# Substitutions in a minibinder against a DUF433 domain-containing protein

The target was a bacterial DUF433 domain-containing protein, and the sequence used may represent a single domain of it. Its site was largely helical, with nonpolar side chains bordered by charged and polar residues and stretches of loop.

Target sequence: METAILQRITIKPDVCNGKPTVRGMRITVETILQFLSAGDTIEAKLEVYPFLEKEDIQACIAFALKNLSFYKNDIQIAS

Starting minibinder, 77 residues: PPYSAAEIVSMLREARRELEAAPDSELDRFLEGTAPRLIEIVRRFIAEEEDPEKLQAVIEANEELVDVLIRRIEEAN

In silico complex, binder last:
């Protein structure tokens, strides 16, 4: 179902309370997005989280943009 | 002040056109600047808006951008 880049995002009930995470690690998509919103570059992010890959950060951004409508379940059902 | 649905649709379609035209070397700049900004704007709009037609218009424009973004990311990798 998911494209190759989005397969990096995992949603497991027993990891971070089912929040979207990176490759099963205990770091959430939202944590990554918070750092990008603070103006950090991708390179700066990789320096802070050396276990992450550039593709992981790309995946976080693509996932967040793709899944914006899921925060509005009632409207998503109606469309 | 919050943006209207029409303004957000215009922003999303402009971003799509820019991403379509951009070389692979510019992809990181889009991911670092434009995408996080649009995520915040659209997320706030969806949280507050109740009109299904306005929501549908923004969601459709957003999905157009997402399709291009994912394609460009996979082409670059």
């Amino acid at each position: 179902m998911e494209t190759a880049i989005l397969q990096r995002i995992t949603i497991k009930p027993d990891v971070c309370n089912g929040k979207p995470t990176v490759r099963g690690m205990r770091i959430t998509v939202e944590t990554i997005l918070q750092f990008l919103s603070a103006g950090d570059t991708i390179e700066a992010k990789l320096e802070v989280y050396p276990f992450l890959e550039k593709e992981d950060i790309q995946a976080c951004i693509a996932f967040a943009l793709k899944n914006l409508s899921f925060y509005k379940n009632d409207i998503q059902i109606a469309s | 002040p919050p943006y209207s649905a029409a303004e957000i649709v215009s922003m999303l379609r402009e971003a799509r056109r820019e991403l379509e035209a951009a070389p692979d070397s510019e992809l990181d700049r889009f991911l670092e600047g434009t995408a996080p900004r649009l995520i915040e704007i659209v997320r706030r709009f969806i949280a507050e808006e109740e009109d299904p037609e306005k929501l549908q218009a923004v969601i459709e424009a957003n999905e157009e951008l997402v399709d291009v973004l994912i394609r460009r990311i996979e082409e670059a990798n």

Every structure and binding outcome described here was computed, and none was measured. The starting design met the target through its second and third helices. Each round compared a variant with the incumbent, the best design up to that point, and substitutions were carried forward only when the variant ranked higher.

## Round 1: Ile59Thr + Asn77Tyr

Binder Ile59, in helix 3, lay against target Ser69, while the terminal Asn77 touched target Glu55 and hydrogen-bonded to Gln58. Introducing Ile59Thr + Asn77Tyr gave a predicted decline in binding. Tyr77 hydrogen-bonded to target Glu55 instead of Gln58, Thr59 made no consistent contact, and the salt bridge from binder Arg43 to target Glu30 disappeared. Threonine may have been too short to reach the target loop, although its effect was not isolated.

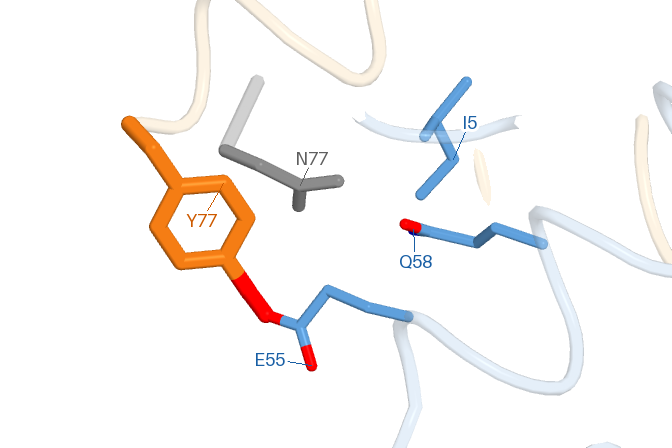
Asn77Tyr, with the old side chain in gray, the new one in orange, and target Ile5, Glu55 and Gln58 in blue. In every panel, a dashed line is a polar contact in that particular model; the discussion ignores those that don't recur across predictions.

## Round 2: Leu31Phe + Glu32Trp

In binder helix 2, Leu31 contacted target Ile42, Gln58 and Ile61, and Glu32 touched target Thr41 and Ile42, hydrogen-bonding to the latter's backbone. Against this target, Leu31Phe + Glu32Trp had essentially no predicted effect. Phe31 kept target Gln58 and Ile61, while Trp32 spread across target Leu36, Ile42, Lys45, Leu46 and Ile57. The broader nonpolar packing may only have offset the lost hydrogen bond.

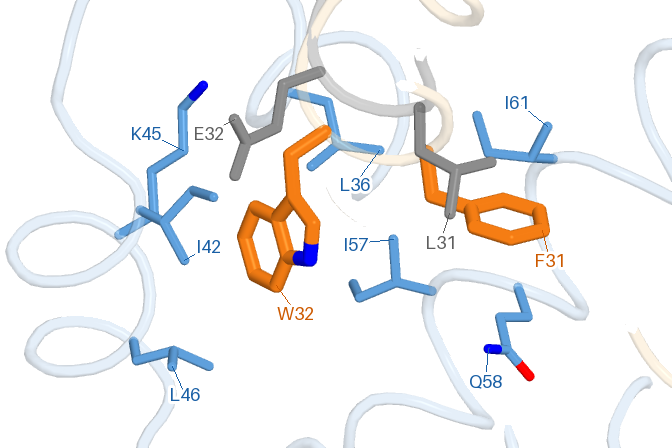
Leu31Phe + Glu32Trp beside target Leu36, Ile42, Lys45, Leu46, Ile57, Gln58 and Ile61.

## Round 3: Asp28Glu + Val42Lys

Binder Asp28, in helix 2, touched target Ile42 and formed a salt bridge with Lys54. Further along that helix, Val42 met target Leu68. Placed in the incumbent, Asp28Glu + Val42Lys seemed inconsequential for predicted binding. Glu28 preserved the salt bridge, and Lys42 kept its packing while hydrogen-bonding to the backbone of target Leu65. That bond may have compensated for binder Arg43 losing target Glu30 and Leu68.

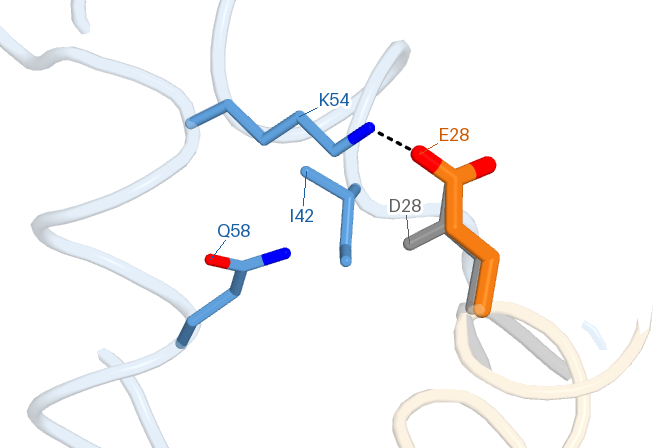
Asp28Glu with target Ile42, Lys54 and Gln58.

## Round 4: Arg43Tyr + Glu74Ile

Binder Arg43, in helix 2, paired with target Glu30, rested against Leu68 and Tyr71, and hydrogen-bonded to that tyrosine. Binder Glu74, in helix 3, hydrogen-bonded to target Thr3 and the backbone of Ala4 and Ile5. Compared with the incumbent, Arg43Tyr + Glu74Ile produced looser modelled binding. Tyr43 retained only target Leu68, and Ile74 had no stable partner. Losing polar anchors at both ends of the interface was the likely cause.

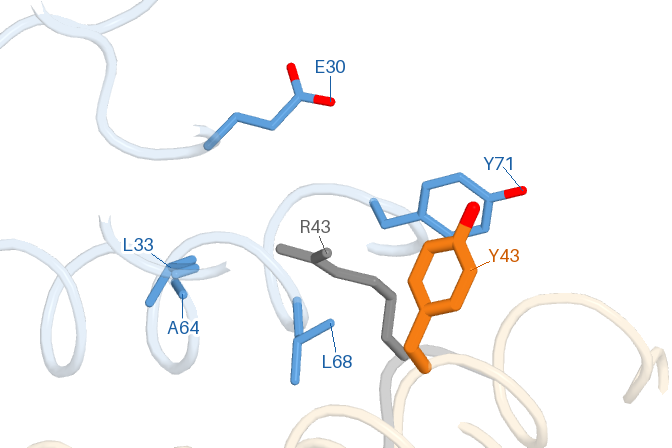
Arg43Tyr among target Glu30, Leu33, Ala64, Leu68 and Tyr71.

## Round 5: Glu49Leu + Leu65Arg

Binder Glu49, in a loop, grazed target Lys72, and binder Leu65, in helix 3, sat against the target's own Leu65. Adding Glu49Leu + Leu65Arg was expected to make binding much weaker. The variant could not be placed reliably on the target, so its contacts were unknown. A charge introduced into the nonpolar center was a more plausible cause than the peripheral loop change.

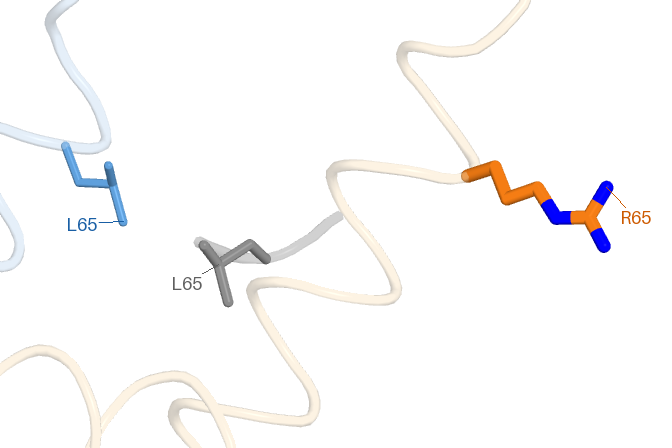
Leu65Arg, laid onto the incumbent's pose, beside target Leu65.

## Round 6: Asp28Leu + Leu65Phe

Binder Asp28 engaged target Ile42 and Lys54, and binder Leu65 faced target Leu65. Introducing Asp28Leu + Leu65Phe brought a decline in computed binding. Leu28 still touched both partners but could not form the salt bridge, Phe65 stayed on target Leu65, and binder Leu31 lost target Ile42. The missing charge pair offered a reasonable explanation, though the bulkier ring could also have contributed.

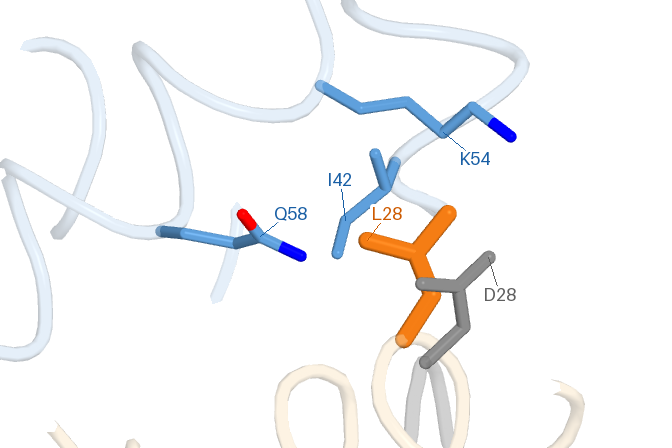
Asp28Leu with target Ile42, Lys54 and Gln58.

## Round 7: Ile70Phe + Ile73Val

In binder helix 3, Ile70 contacted target Thr3 and Leu6, and Ile73 contacted target Ile5 and Gln58. For this target, Ile70Phe + Ile73Val was predicted to be strongly unfavorable. No trustworthy bound arrangement emerged. Phenylalanine may have crowded the target's N-terminal segment while valine removed packing nearby, but there were no contacts to confirm either idea.

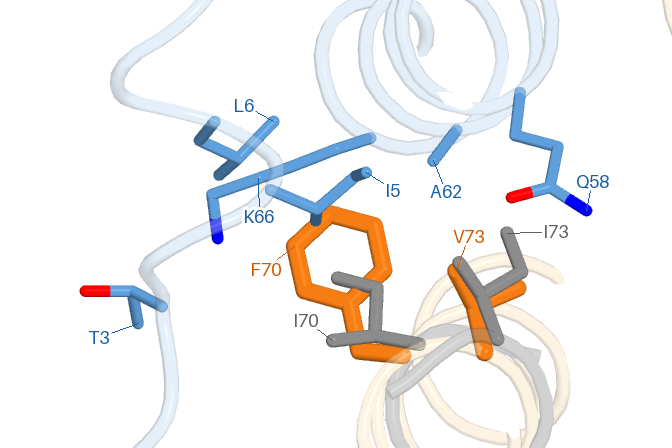
Ile70Phe + Ile73Val with target Thr3, Ile5, Leu6, Gln58, Ala62 and Lys66.

## Round 8: Leu55Ile + Ile73Leu

Binder Leu55, in helix 3, had no persistent target contact, whereas Ile73 touched target Ile5 and Gln58. In the incumbent, Leu55Ile + Ile73Leu appeared to matter little for predicted binding. Ile55 reached target Lys72, and Leu73 kept target Gln58 but lost Ile5. Both swaps preserved size and nonpolar character, which probably explained the tolerance.

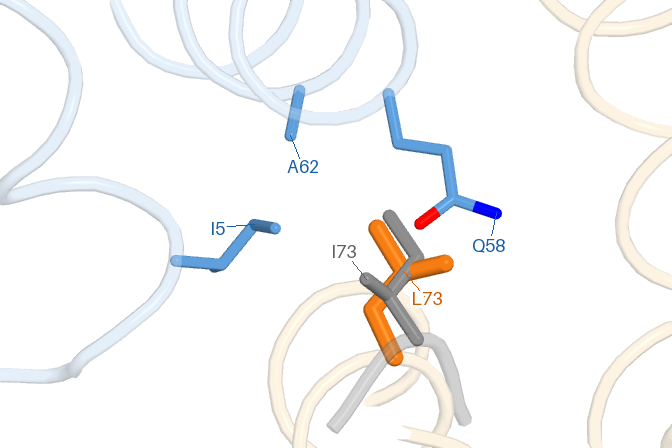
Ile73Leu near target Ile5, Gln58 and Ala62.

## Round 9: Val42Leu + Ile59Arg

Binder Val42 and Ile59 met the same target loop, at Leu68 and Ser69 respectively. Relative to the incumbent, Val42Leu + Ile59Arg produced tighter predicted binding, and both substitutions were carried forward. Leu42 remained on target Leu68, while Arg59 lay against target Phe70 and Tyr71 and hydrogen-bonded to the tyrosine. Binder Ile46 and Val58 also gained target Phe70. Arginine's long side chain may have helped enclose that aromatic ring, although the gain belonged to the pair.

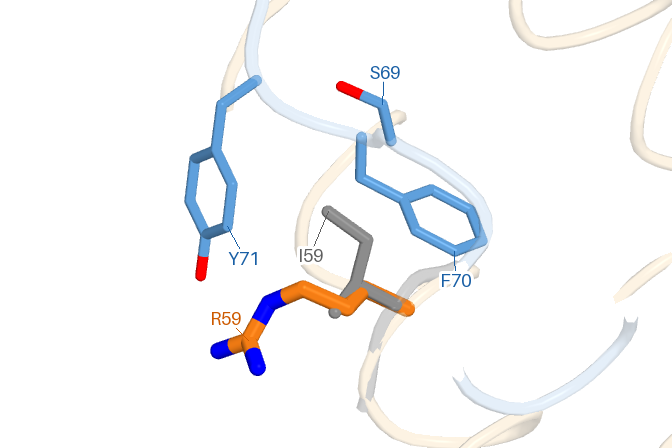
Ile59Arg beside target Ser69, Phe70 and Tyr71.

## Round 10: Arg59Trp + Val66His

In helix 3 of the new incumbent, Arg59 engaged target Phe70 and Tyr71, and Val66 touched target Leu65 and Lys66. Adding Arg59Trp + Val66His was expected to leave binding about the same. Trp59 held target Phe70 but lost Tyr71. His66 kept valine's partners and added packing and a backbone hydrogen bond at target Ala62. Gains and losses may have balanced, with either large residue at binder position 59 able to reach the ring.

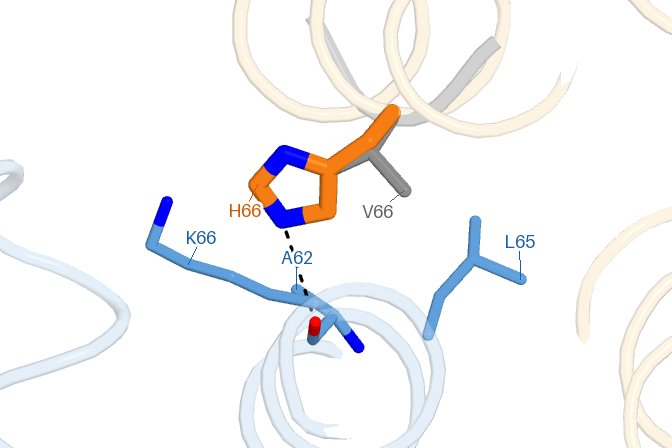
Val66His with target Ala62, Leu65 and Lys66.

## Round 11: Ile73Asn + Asn77Val

Binder Ile73 rested on target Ile5 and Gln58, and binder Asn77 on target Glu55. Introducing Ile73Asn + Asn77Val led to a decline in modelled binding. Asn73 kept only target Ile5, and Val77 made no lasting contact. A polar residue in place of isoleucine, together with the lost terminal contact, probably loosened this end of the interface.

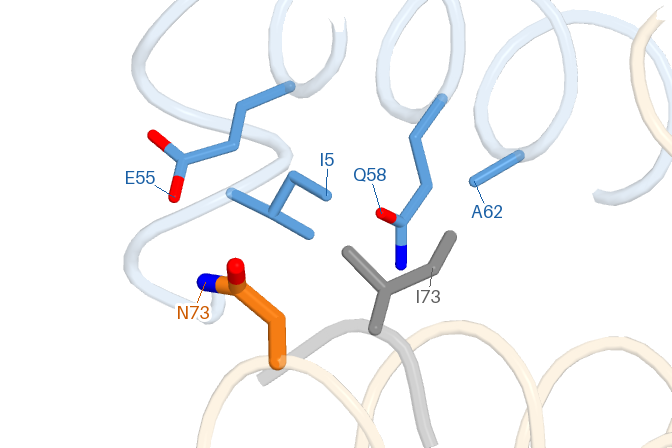
Ile73Asn among target Ile5, Glu55, Gln58 and Ala62.

## Round 12: Pro36Val + Glu40Phe

In binder helix 2, Pro36 touched target Leu36, and Glu40 had no regular partner. Against the target, Pro36Val + Glu40Phe was predicted to be favorable, and both substitutions joined the incumbent. Val36 contacted target Leu36, Ser37 and Ile61, while Phe40 covered target Leu33 and Ser37. The pair probably helped by burying more of a largely nonpolar helix face. Removing proline may also have steadied the binder helix, but neither substitution was tested alone.

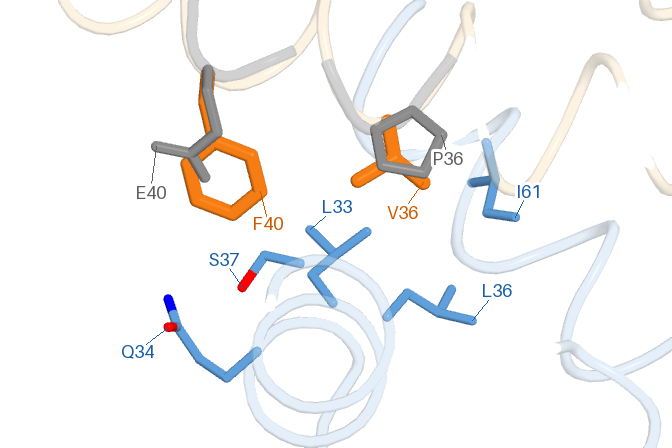
Pro36Val + Glu40Phe facing target Leu33, Gln34, Leu36, Ser37 and Ile61.

## Round 13: Leu65Lys + Leu69Val

Binder Leu65 sat against target Leu65, and its helix 3 neighbor Leu69 brushed target Ala62 and Leu65. Placed in the incumbent, Leu65Lys + Leu69Val seemed highly unfavorable to predicted binding. The binder shifted, leaving Lys65 in marginal contact with target Leu65, although Val69 packed there. Binder Ile46 and Ala47 lost their backbone hydrogen bonds to target Lys72. As with arginine in round 5, a charge at binder position 65 probably suited the nonpolar center poorly.

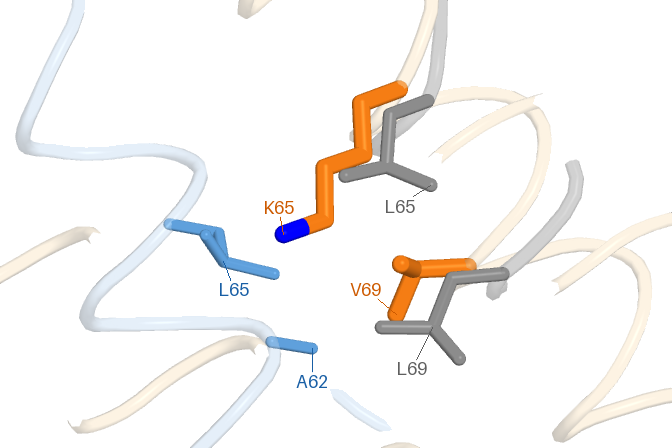
Leu65Lys + Leu69Val beside target Ala62 and Leu65.

## Round 14: Leu42Gln + Leu65Phe

Binder Leu42 contacted target Leu68 and Phe70, and binder Leu65 contacted target Leu65. Compared with the incumbent, Leu42Gln + Leu65Phe produced roughly equivalent computed binding. Gln42 kept only target Leu68, and Phe65 maintained the central contact. Binder position 42 thus appeared permissive, and position 65 seemed to accept a larger nonpolar residue. This pointed toward Asp28Leu as the liability in round 6, though the background differed.

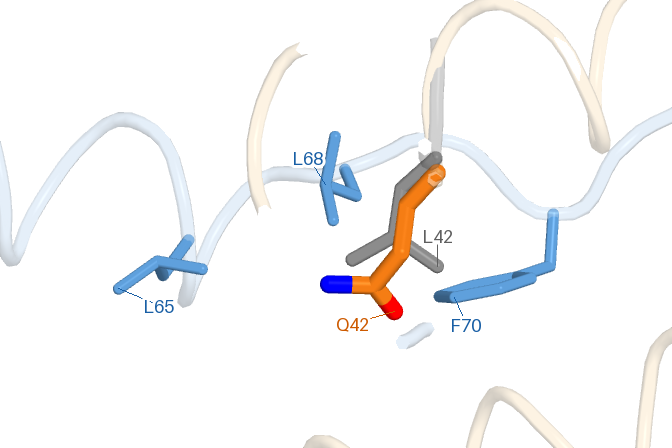
Leu42Gln with target Leu65, Leu68 and Phe70.

## Round 15: Asp28Tyr + Ile70Ser

Binder Asp28 touched target Ile42, paired with Lys54 and by now hydrogen-bonded to Gln58. Binder Ile70 lay against target Thr3. Adding Asp28Tyr + Ile70Ser was expected to weaken binding greatly. Tyr28 touched the same partners without the salt bridge or hydrogen bond, and Ser70 scarcely reached target Thr3. Binder Glu74 also lost its bond to the backbone of target Ala4. The losses on the two helices probably compounded each other.

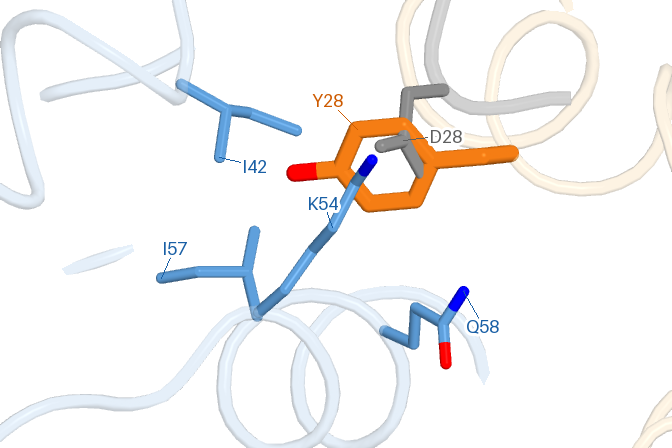
Asp28Tyr among target Ile42, Lys54, Ile57 and Gln58.

## Round 16: Glu49Gly + Asn62Tyr

Binder Glu49 skimmed target Lys72. Binder Asn62, in helix 3, touched target Leu65 and Phe70 and hydrogen-bonded to that leucine's backbone. Introducing Glu49Gly + Asn62Tyr reduced predicted binding. Gly49 had no regular contact, while Tyr62 kept asparagine's interactions and added target Lys66 and Leu68. However, binder Leu65 lost its packing, and binder Ile46 and Ala47 lost their bonds to target Lys72. The tyrosine may have displaced its neighbors, or glycine may have loosened the loop.

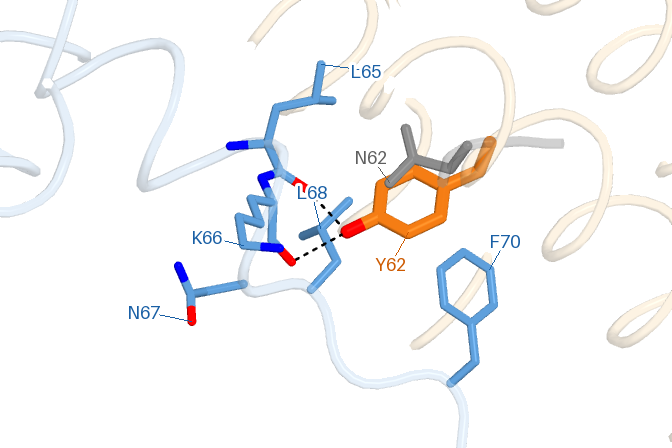
Asn62Tyr beside target Leu65, Lys66, Asn67, Leu68 and Phe70.

## Round 17: Phe40Trp + Arg59Val

Binder Phe40 covered target Leu33 and Ser37, and binder Arg59 leaned on target Phe70. For this target, Phe40Trp + Arg59Val was computed to be unfavorable. Trp40 kept both partners and added a hydrogen bond to target Ser37. Val59 made no sustained contact, and binder Ile46 lost target Ser69 and Phe70. Like threonine in round 1, valine was probably too short to support the target loop.

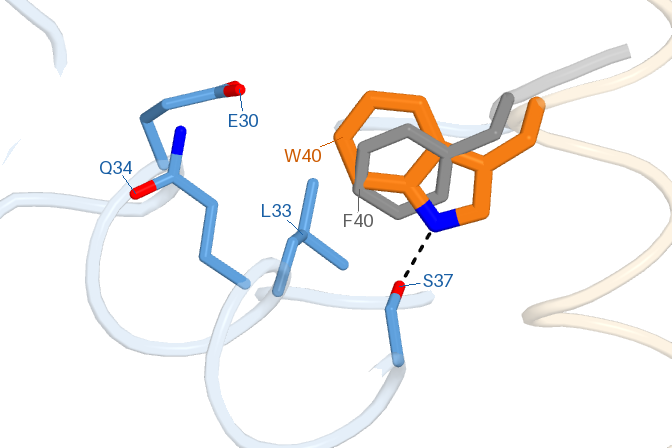
Phe40Trp facing target Glu30, Leu33, Gln34 and Ser37.

## Round 18: Leu55Val + Ile73Leu

Binder Leu55 now touched target Lys72, and binder Ile73 still met target Ile5 and Gln58. In the incumbent, Leu55Val + Ile73Leu seemed inconsequential for modelled binding. Val55 contacted target Phe70 instead, and Leu73 again kept only target Gln58. As in round 8, these positions appeared to tolerate modest aliphatic exchanges.

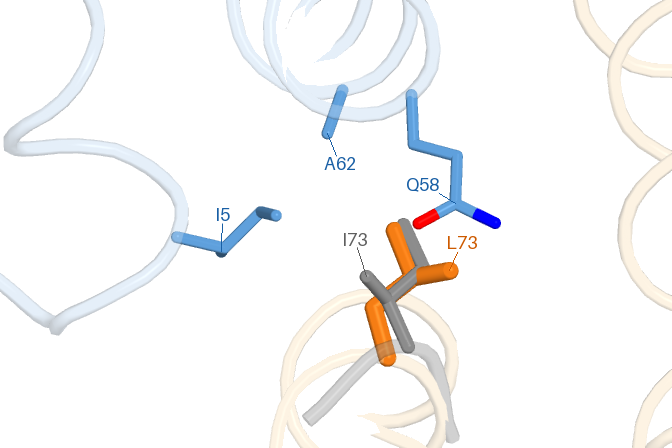
Ile73Leu with target Ile5, Gln58 and Ala62.

## Pro36Val + Glu40Phe + Val42Leu + Ile59Arg

The best design combined the substitutions from rounds 9 and 12. Its predicted binding was far better than that of the starting design, and its interface was modelled with confidence.

Final sequence: PPYSAAEIVSMLREARRELEAAPDSELDRFLEGTAVRLIFILRRFIAEEEDPEKLQAVREANEELVDVLIRRIEEAN

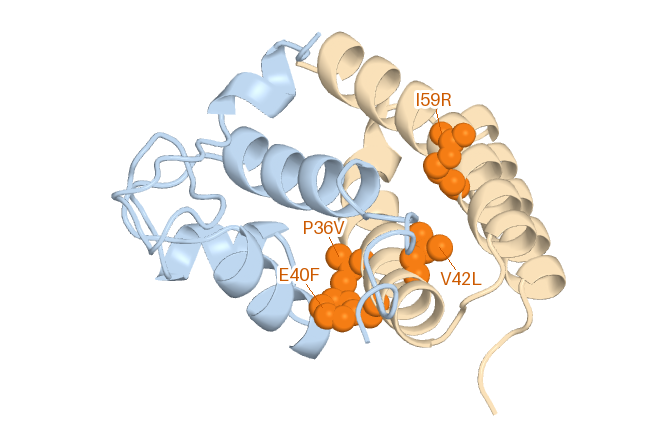
The whole final complex, with the target in pale blue, the binder in pale orange, and the side chains that differ from the start as orange spheres.

## What the target wants from a binder

The predictions favored a nonpolar center, with binder Leu31, Ile39, Leu65 and Val66 covering the target helix around Ile61 and Leu65. They favored extending it onto target Leu33, Leu36 and Ser37 with a compact nonpolar residue at binder position 36 and an aromatic one at 40. Around target Leu68 and Phe70, the preferred design had binder Leu42 and Ile46 together with a long side chain at 59, where arginine served and tryptophan appeared acceptable. Near the target's N-terminus, the predictions favored keeping isoleucine at binder position 70 and isoleucine or leucine at 73.

At the margins, they favored an acidic residue at binder position 28 for target Lys54, binder Arg43 for target Glu30, and binder Glu74 for the backbone of target Ala4 and Ile5. The best design also kept the hydrogen bond from binder Asn62 to target Leu65, and those from the backbone of binder Ile46 and Ala47 to target Lys72.

The largest predicted losses accompanied a positive charge at binder position 65, or either phenylalanine or serine at 70. Short side chains at binder position 59, loss of the acid at 28 and asparagine at 73 also appeared best avoided. Because substitutions came in pairs, these preferences remained inferences. Extra contacts from a bulky residue did not reliably improve predicted binding when existing interactions were lost in exchange.